Biochemist: The target is a DUF3606 domain-containing protein from Burkholderiales: MVPSQNRQRSARQERIDISYDYAVCAWARHFNVSEKRVKEAVAAVGDDADRVREHLGRERKSDRPSAN

The starting nanobody, numbered sequentially, is: QVQLVESGGGSVQAGGSLRLSCAASGSTFSIYAFGWFRQAPGKEREGVAALDRSSGATYYANSVKGRFTVSLDNAKNTVYLQMNSLKPEDTALYYCAASKSFEPPGNIQRWFDYWGQGTQVTVSA

Computed backbone of the complex, before any changes:
Amino acid sequence: MVPSQNRQRSARQERIDISYDYAVCAWARHFNVSEKRVKEAVAAVGDDADRVREHLGRERKSDRPSAN
Amino acid sequence: QVQLVESGGGSVQAGGSLRLSCAASGSTFSIYAFGWFRQAPGKEREGVAALDRSSGATYYANSVKGRFTVSLDNAKNTVYLQMNSLKPEDTALYYCAASKSFEPPGNIQRWFDYWGQGTQVTVSA
């Protein structure tokens, strides 16, 4: 019915639509963080999924984990 | 295989209400979630509402919260979108969608495996 319009988008230009709760839920599961953290990340670095992923990695601060 | 058929579209004046229906048939036990999307002329398709079938959790775009309600009749395998307080900006072709699993997105449109043909909603000022 509606094929993918842009192969580049599926590769890297993903945008996180925080105005749509289902998208926030799906991205939170994708990143394995809370929905609140997804919204905070978008507020900090914009809606580009790669930038959000990078930001969440830095903010993780570690705690922990030490090992793995 | 799942088929989705929307109905209930039409024309109303601003402030009015419509209820869209989406009847699902086929291998419907495999459906994890339903979604409603819309596309206005000249704009990209956008998510409007979604419903997780197992938990009943509902999700909405900010532009429709408080005005639209998604619900499901499991016995009929029919999902509904009740649209109240309609505005001209709600004018669009509305699509029902269903997904077999909650998969991480590469593209939000690919989160849903099955799509209906769409039903037109027109809201005049």
């Amino acid at each position: 019915m509606v094929p993918s319009q842009n192969r580049q988008r599926s590769a890297r230009q993903e945008r996180i639509d925080i105005s749509y709760d289902y998208a926030v839920c799906a991205w939170a599961r994708h990143f394995n963080v809370s929905e609140k953290r997804v919204k905070e990340a978008v507020a900090a670095v914009g809606d580009d999924a790669d930038r959000v992923r990078e930001h969440l990695g830095r903010e993780r601060k570690s705690d922990r984990p030490s090992a793995n | 295989q799942v088929q989705l058929v929307e109905s209930g579209g039409g024309s109303v004046q601003a402030g009015g209400s419509l209820r869209l229906s989406c009847a699902a048939s086929g291998s419907t036990f495999s459906i994890y979630a339903f979604g409603w999307f819309r596309q206005a002329p000249g704009k990209e398709r956008e998510g409007v509402a979604a419903l997780d079938r197992s938990s009943g959790a509902t999700y909405y775009a900010n532009s429709v919260k408080g005005r639209f309600t998604v619900s499901l009749d499991n016995a009929k395998n029919t999902v509904y979108l009740q649209m109240n307080s309609l505005k001209p900006e709600d004018t669009a072709l509305y699509y029902c969608a269903a997904s077999k699993s909650f998969e991480p997105p590469g593209n939000i449109q690919r989160w849903f495996d099955y799509w209906g043909q769409g039903t037109q909603v027109t809201v005049s000022a």

Where do they meet?

Structural biologist: On the target's helical stretch from Asp21 to His30 and the loop before it. The binder uses its CDR loops and framework residues, including Lys65, which forms a salt bridge with target Asp21. Every structure and outcome here is computed, with nothing measured at the bench.

Biochemist: What do the binder substitutions p.Lys100Arg, p.Arg110Glu and p.Trp111Leu do in round one?

Structural biologist: Predicted affinity falls. In CDR3, Trp111 covers target Tyr22, Ala23, Ala26 and Trp27, while the other two contribute little contact. Leucine offers less surface, but the variant has no reliable pose to show what goes missing.

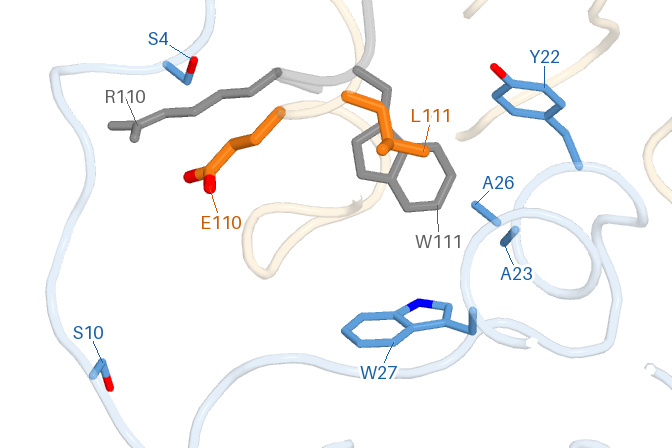
Binder p.Trp111Leu and p.Arg110Glu near target Ser10, Tyr22 and Trp27, with old side chains gray, new ones orange and target residues blue. Only one of the repeated predictions is pictured each time, with dashes for its possible hydrogen bonds; the text follows the consensus of the predictions, so the two can differ.

Biochemist: And p.Tyr32Phe with p.Tyr59Ile?

Structural biologist: A predicted loss, with uncertain placement. Phenylalanine lacks the hydroxyl that CDR1's Tyr32 can offer target Arg29, and isoleucine removes the CDR2 ring lying against target Asp21, Tyr22 and Cys25. Either could matter.

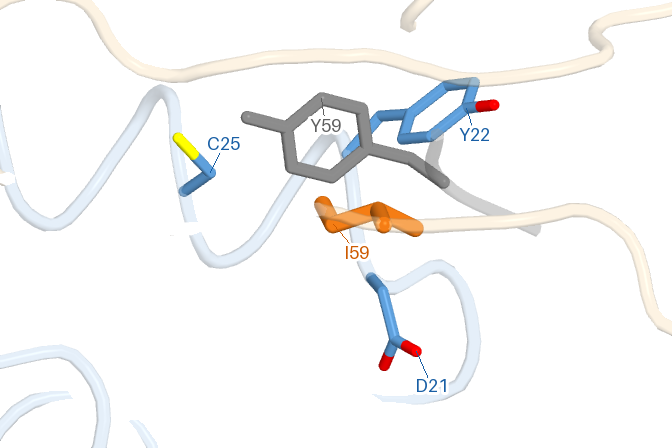
Binder p.Tyr59Ile beside target Asp21, Tyr22 and Cys25.

Biochemist: Round three pairs p.Ala57Ser with p.Arg110Glu.

Structural biologist: Predicted affinity is essentially unchanged, so the starting sequence remains the working design. Position 57, in CDR2, makes no lasting contact either way, and position 110 gives up only a graze of target Ser10.

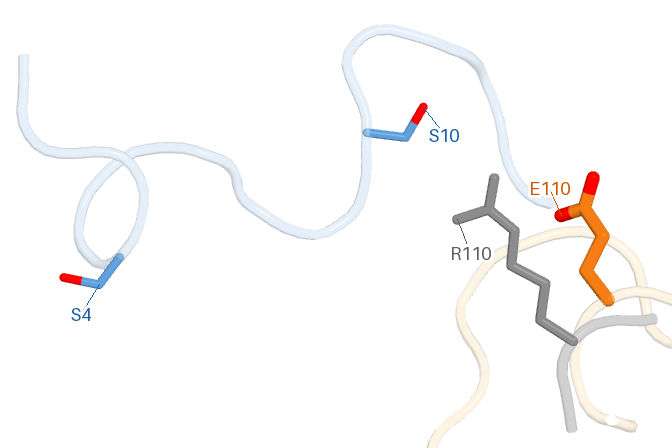
Binder p.Arg110Glu near target Ser4 and Ser10.

Biochemist: What about p.Tyr59Val and p.Phe102Asn?

Structural biologist: They bring a predicted loss and no trustworthy pose. CDR3's Phe102 rests against target Tyr22, Cys25, Ala26 and Arg29. Replacing both rings with small side chains probably leaves that helix face poorly covered.

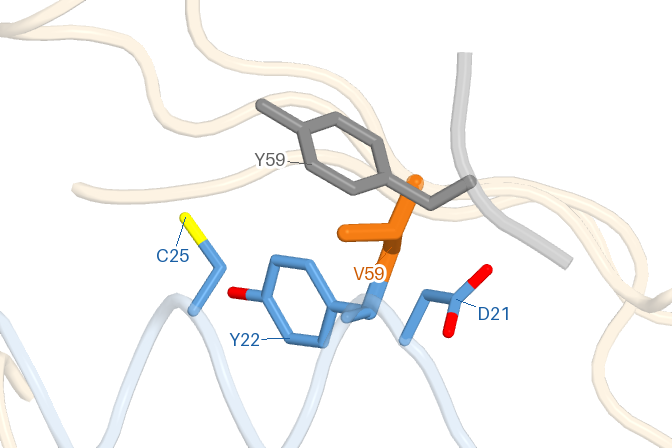
Binder p.Tyr59Val beside target Asp21, Tyr22 and Cys25.

Biochemist: Next come p.Ala33Phe and p.Arg110Thr.

Structural biologist: Predicted affinity drops, and the pose is unresolved. CDR1's Ala33 just reaches target Tyr22, so phenylalanine may crowd it. Position 110 has already tolerated glutamate, making it the less likely cause.

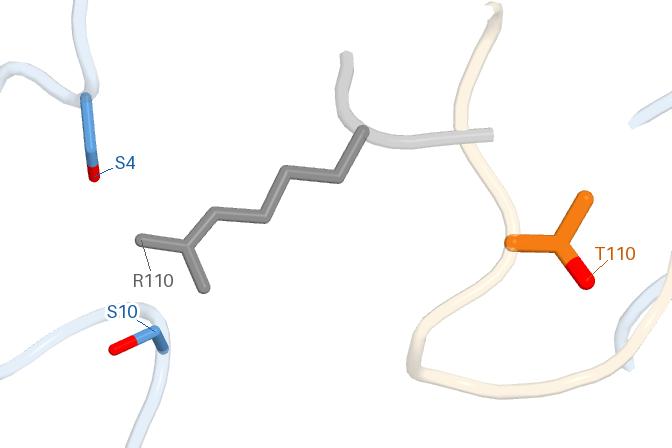
Binder p.Arg110Thr, overlaid on the earlier pose, near target Ser4 and Ser10.

Biochemist: How do p.Ala50Val, p.Tyr59Leu and p.Pro104Thr fare?

Structural biologist: The result is a predicted loss. Binder Ala50 sits against target Tyr22, and Pro104 against target His30. Added bulk, a missing ring or a looser CDR3 could each explain why no dependable pose emerges.

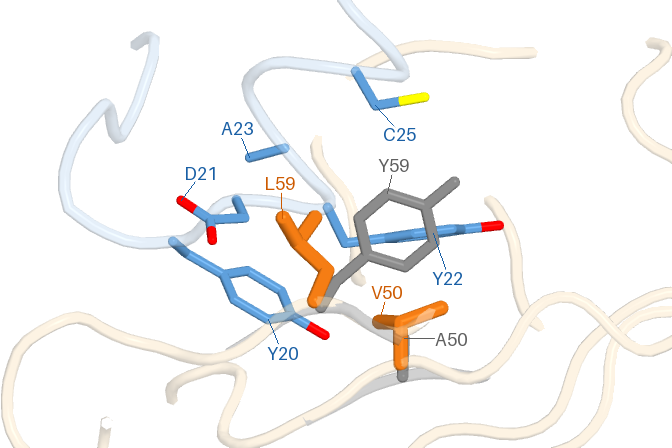
Binder p.Tyr59Leu and p.Ala50Val, overlaid on the earlier pose, around target Asp21, Tyr22 and Cys25.

Biochemist: And p.Phe102Leu, p.Arg110Gly and p.Trp111Phe?

Structural biologist: Predicted affinity falls, with no convincing placement. Two side chains covering the target helix shrink, and glycine may loosen CDR3, but their effects cannot be separated.

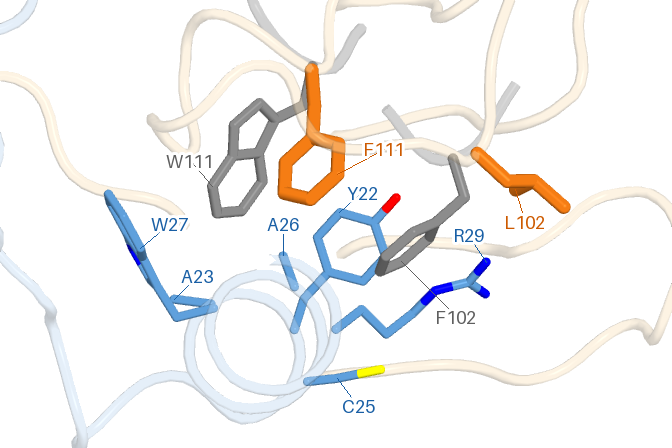
Binder p.Trp111Phe and p.Phe102Leu facing target Tyr22, Ala26, Trp27 and Arg29.

Biochemist: Round eight combines p.Asp52Glu, p.Phe102Leu and p.Trp111Leu.

Structural biologist: That gives a large predicted gain and becomes the working design. In CDR2, Asp52 has no steady partner, whereas Glu52 packs against and hydrogen-bonds to target Tyr22 and forms a salt bridge with target Arg29. Its extra methylene plausibly supplies the reach.

Binder Leu102 holds no steady contact, and Leu111 keeps only target Tyr22. Elsewhere, binder Ala61 meets target Tyr20, Ile108 meets target Tyr22, and Arg110 pairs with target Glu14. Each leucine has appeared in a losing combination, so context seems to matter, and no substitution earns sole credit.

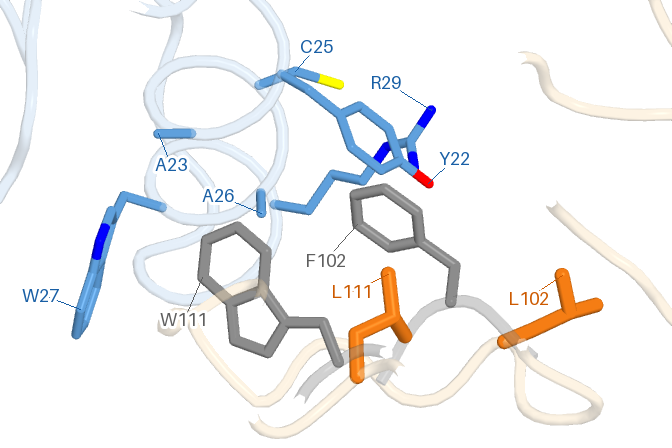
Binder p.Trp111Leu and p.Phe102Leu facing target Tyr22, Ala26, Trp27 and Arg29.

Biochemist: From there, what of p.Pro104Leu, p.Pro105Leu and p.Asn107Ile?

Structural biologist: Predicted affinity falls sharply, leaving the pose uncertain. Binder Pro104 lies against target Arg29 and His30, Pro105 brushes that histidine, and Asn107 hydrogen-bonds to target Glu14. The replacements remove both backbone-restraining prolines and a polar group, perhaps unsettling CDR3.

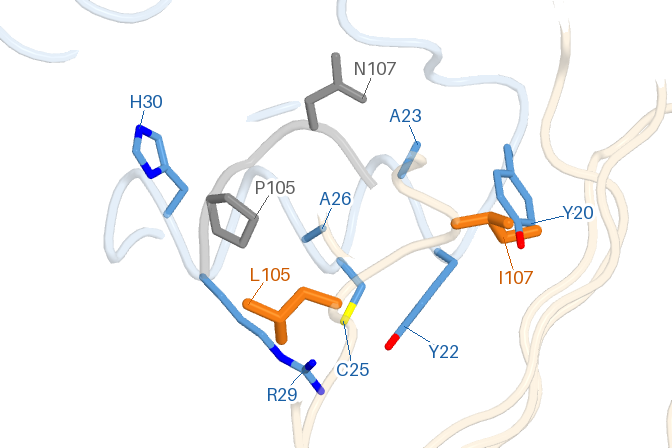
Binder p.Asn107Ile and p.Pro105Leu, overlaid on the earlier pose, with target Tyr22, Ala26 and His30.

Biochemist: Then p.Tyr59Ser with p.Gly106Asn?

Structural biologist: A large predicted loss, without a credible pose. Serine cannot match the surface Tyr59 offers. CDR3's Gly106 skims target Ala23, Ala26, Trp27 and His30, where a side chain may not fit.

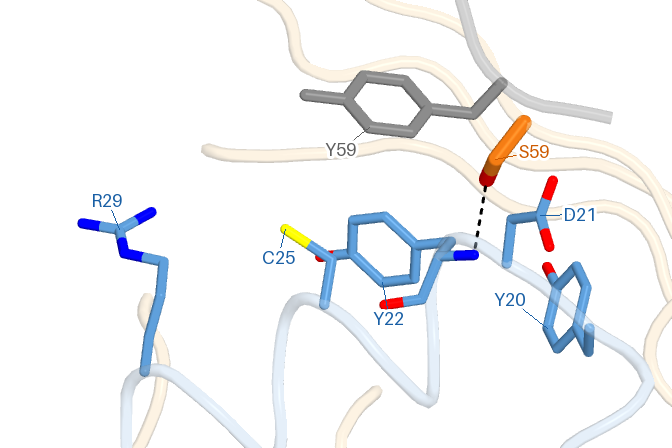
Binder p.Tyr59Ser near target Asp21, Tyr22 and Cys25.

Biochemist: What happens with p.Tyr59Asp, p.Pro105Leu and p.Gly106Trp?

Structural biologist: Predicted affinity drops steeply. Aspartate would put negative charge near target Asp21, and tryptophan would add bulk where CDR3 skims the helix. With no reliable pose, both explanations remain inferences.

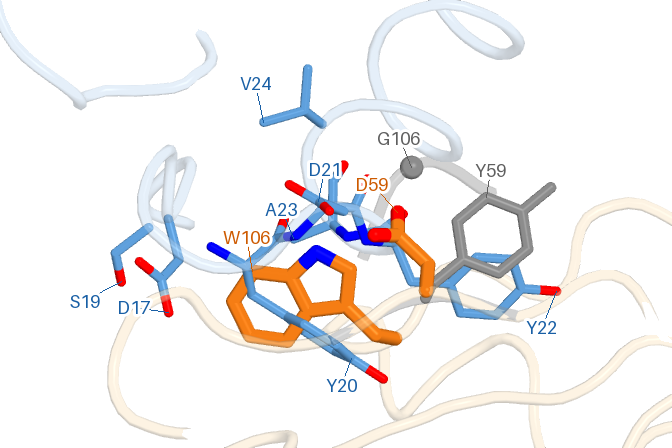
Binder p.Tyr59Asp and p.Gly106Trp, overlaid on the earlier pose, with target Tyr20, Asp21 and Tyr22.

Biochemist: Round twelve has p.Arg53Pro, p.Ala57Ser and p.Arg110Glu.

Structural biologist: Predicted affinity rises, and all three enter the working design. CDR2 positions 53 and 57 have no steady contacts before or after. Position 110 trades its salt bridge with target Glu14 for a nearby like charge, while binder Ala33 now packs against target Tyr22. These contacts hardly explain the gain. Proline might stiffen CDR2, but it is never tested alone.

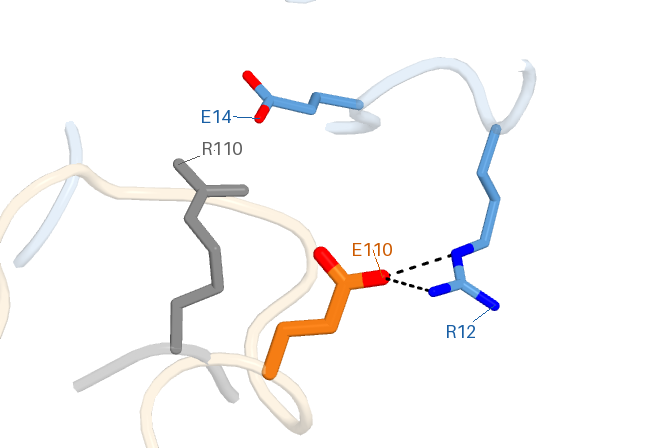
Binder p.Arg110Glu near target Arg12 and Glu14.

Biochemist: How about p.Glu52Phe, p.Tyr59Arg and p.Asn107Gln?

Structural biologist: The predicted loss is large, and the placement doubtful. Phenylalanine cannot keep Glu52's salt bridge. Binder Tyr59 now also hydrogen-bonds to target Arg29, which an arginine might repel. Glutamine may overshoot binder Asn107's hydrogen bond, now to the backbone of target Arg15.

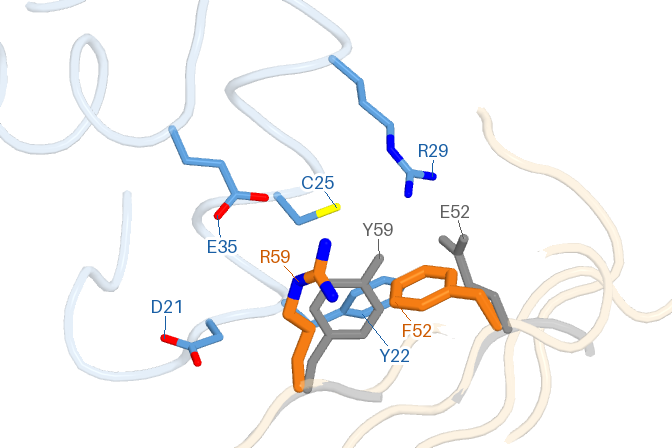
Binder p.Tyr59Arg and p.Glu52Phe, overlaid on the earlier pose, near target Asp21, Tyr22 and Arg29.

Biochemist: And p.Lys100Arg with p.Glu103Trp?

Structural biologist: A predicted gain, so both join the working design. Neither new CDR3 side chain holds a steady target contact, and Glu103's faint touch on target His30 disappears. The contacts leave this improvement unexplained.

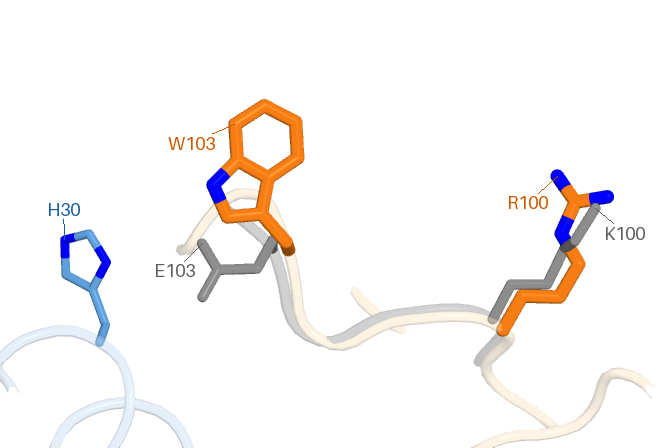
Binder p.Glu103Trp and p.Lys100Arg with target His30.

Biochemist: Next are p.Tyr59Lys, p.Pro105His and p.Phe112Trp.

Structural biologist: Predicted affinity falls a long way, with no settled pose. Binder Pro105 now rests on target Trp27 and His30, and Phe112 on target Tyr22. Larger rings may disturb those fits, while lysine lacks Tyr59's flat face.

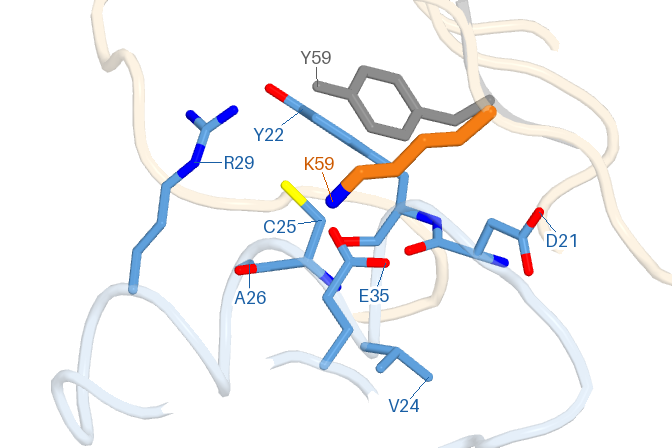
Binder p.Tyr59Lys, overlaid on the earlier pose, near target Asp21, Tyr22 and Arg29.

Biochemist: What do p.Tyr32Met, p.Glu52Tyr and p.Leu102Phe give?

Structural biologist: A large predicted loss and an unresolved pose. The first two remove polar partners of target Arg29. Binder Leu102 now packs against target Tyr22 and Ala26, and restoring the original phenylalanine does not rescue this combination.

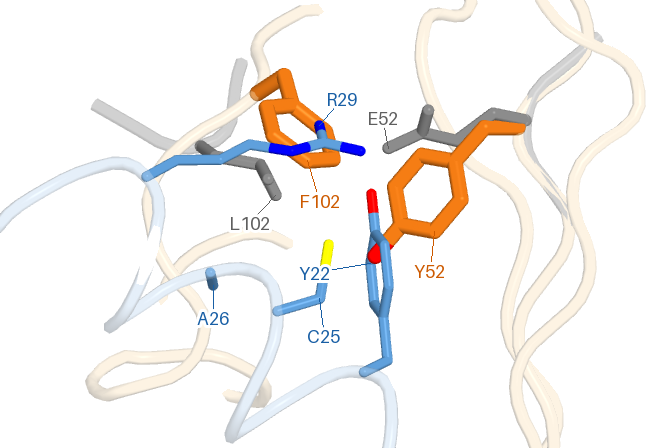
Binder p.Leu102Phe and p.Glu52Tyr, overlaid on the earlier pose, near target Tyr22, Ala26 and Arg29.

Biochemist: And p.Gly106Leu, p.Asn107Tyr and p.Glu110Val?

Structural biologist: Predicted affinity plunges, and placement is unreliable. Binder Glu110 has no steady contact to lose. More plausibly, bulk is unwelcome where Gly106 grazes target Glu14 and Trp27 and Asn107 bonds to the target backbone.

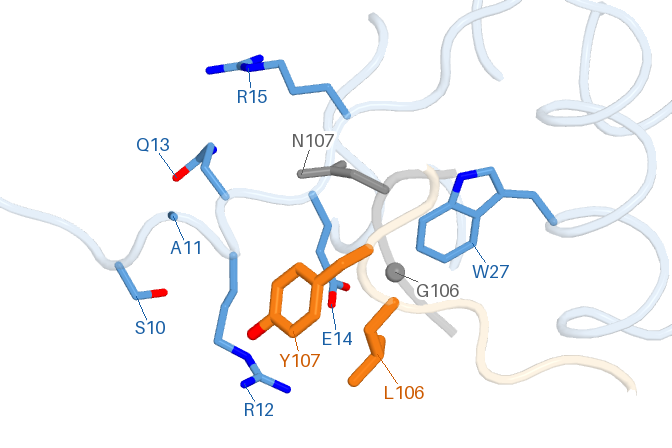
Binder p.Asn107Tyr and p.Gly106Leu, overlaid on the earlier pose, near target Glu14, Arg15 and Trp27.

Biochemist: What about p.Tyr59Met with p.Leu102Trp?

Structural biologist: They produce a heavy predicted loss, with no firm pose. Methionine lacks tyrosine's ring and its hydroxyl for target Arg29, and tryptophan may overfill the space beside target Tyr22 and Ala26.

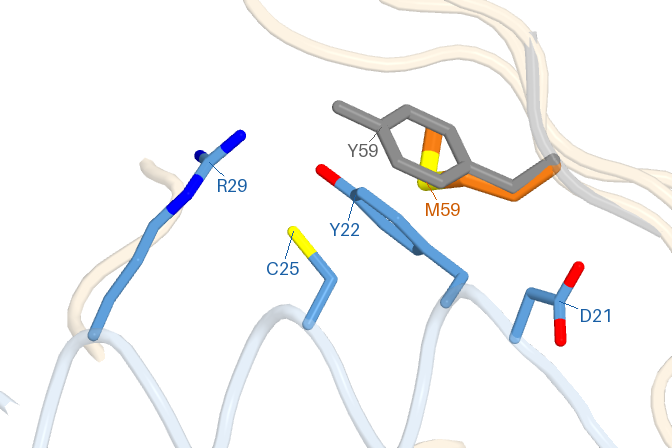
Binder p.Tyr59Met, overlaid on the earlier pose, near target Asp21, Tyr22 and Arg29.

Biochemist: And p.Tyr32Phe, p.Ala50His and p.Gly106Asp?

Structural biologist: Predicted affinity falls sharply, and the pose is uncertain. Phenylalanine forfeits Tyr32's hydrogen bond, histidine may crowd target Tyr22, and aspartate could repel target Glu14.

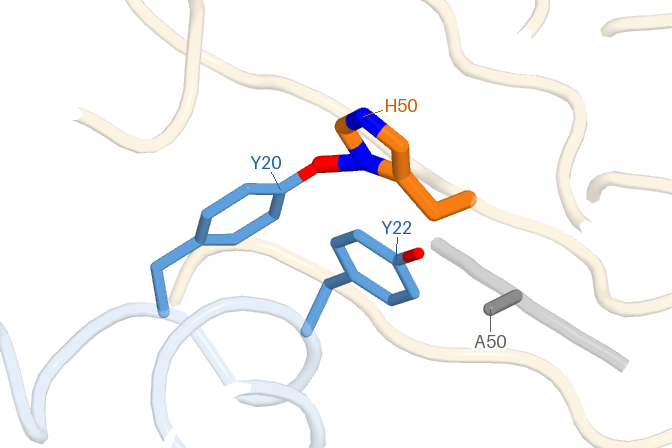
Binder p.Ala50His beside target Tyr20 and Tyr22.

Biochemist: Which design comes out best?

Structural biologist: The round fourteen design, with a confidently modelled interface and a large predicted gain over the start. It carries p.Asp52Glu, p.Arg53Pro, p.Ala57Ser, p.Lys100Arg, p.Phe102Leu, p.Glu103Trp, p.Arg110Glu and p.Trp111Leu.

Its sequence is: QVQLVESGGGSVQAGGSLRLSCAASGSTFSIYAFGWFRQAPGKEREGVAALEPSSGSTYYANSVKGRFTVSLDNAKNTVYLQMNSLKPEDTALYYCAASRSLWPPGNIQELFDYWGQGTQVTVSA

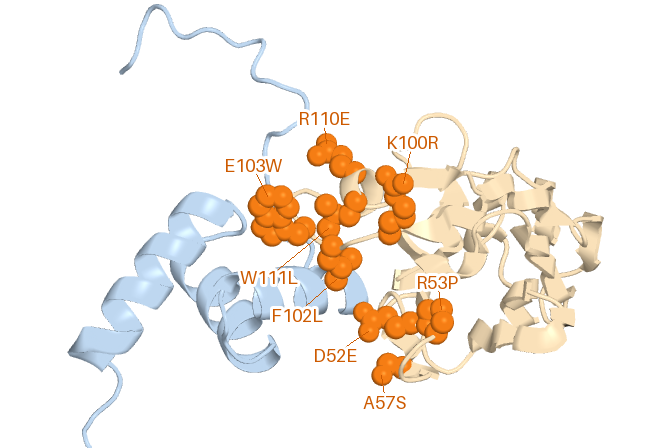
The final complex, target pale blue and binder pale orange, with side chains that differ from the start as orange spheres.

Biochemist: So what does this target want?

Structural biologist: The predictions favor enclosing target Tyr22 with small binder residues, Ala33 and Ala50, and larger hydrophobic ones, Tyr59, Leu102, Ile108 and Phe112. For target Arg29, they favor a long acidic side chain at binder position 52 and tyrosines at 32 and 59.

They also retain the framework's grip on target Ser19 to Asp21, through backbone hydrogen bonds from binder Ala49, Tyr60 and Asn62 and the Lys65 salt bridge. In CDR3, they favor Pro105 against target Trp27 and His30, glycine at 106, and Asn107 bonding to the backbone of target Arg15.

They disfavor replacing the binder's Tyr32 or Tyr59, putting aromatics at 52, or enlarging 33, 50, 106 or 107. Those warnings all come from combined substitutions, so the blame at any one position remains an inference.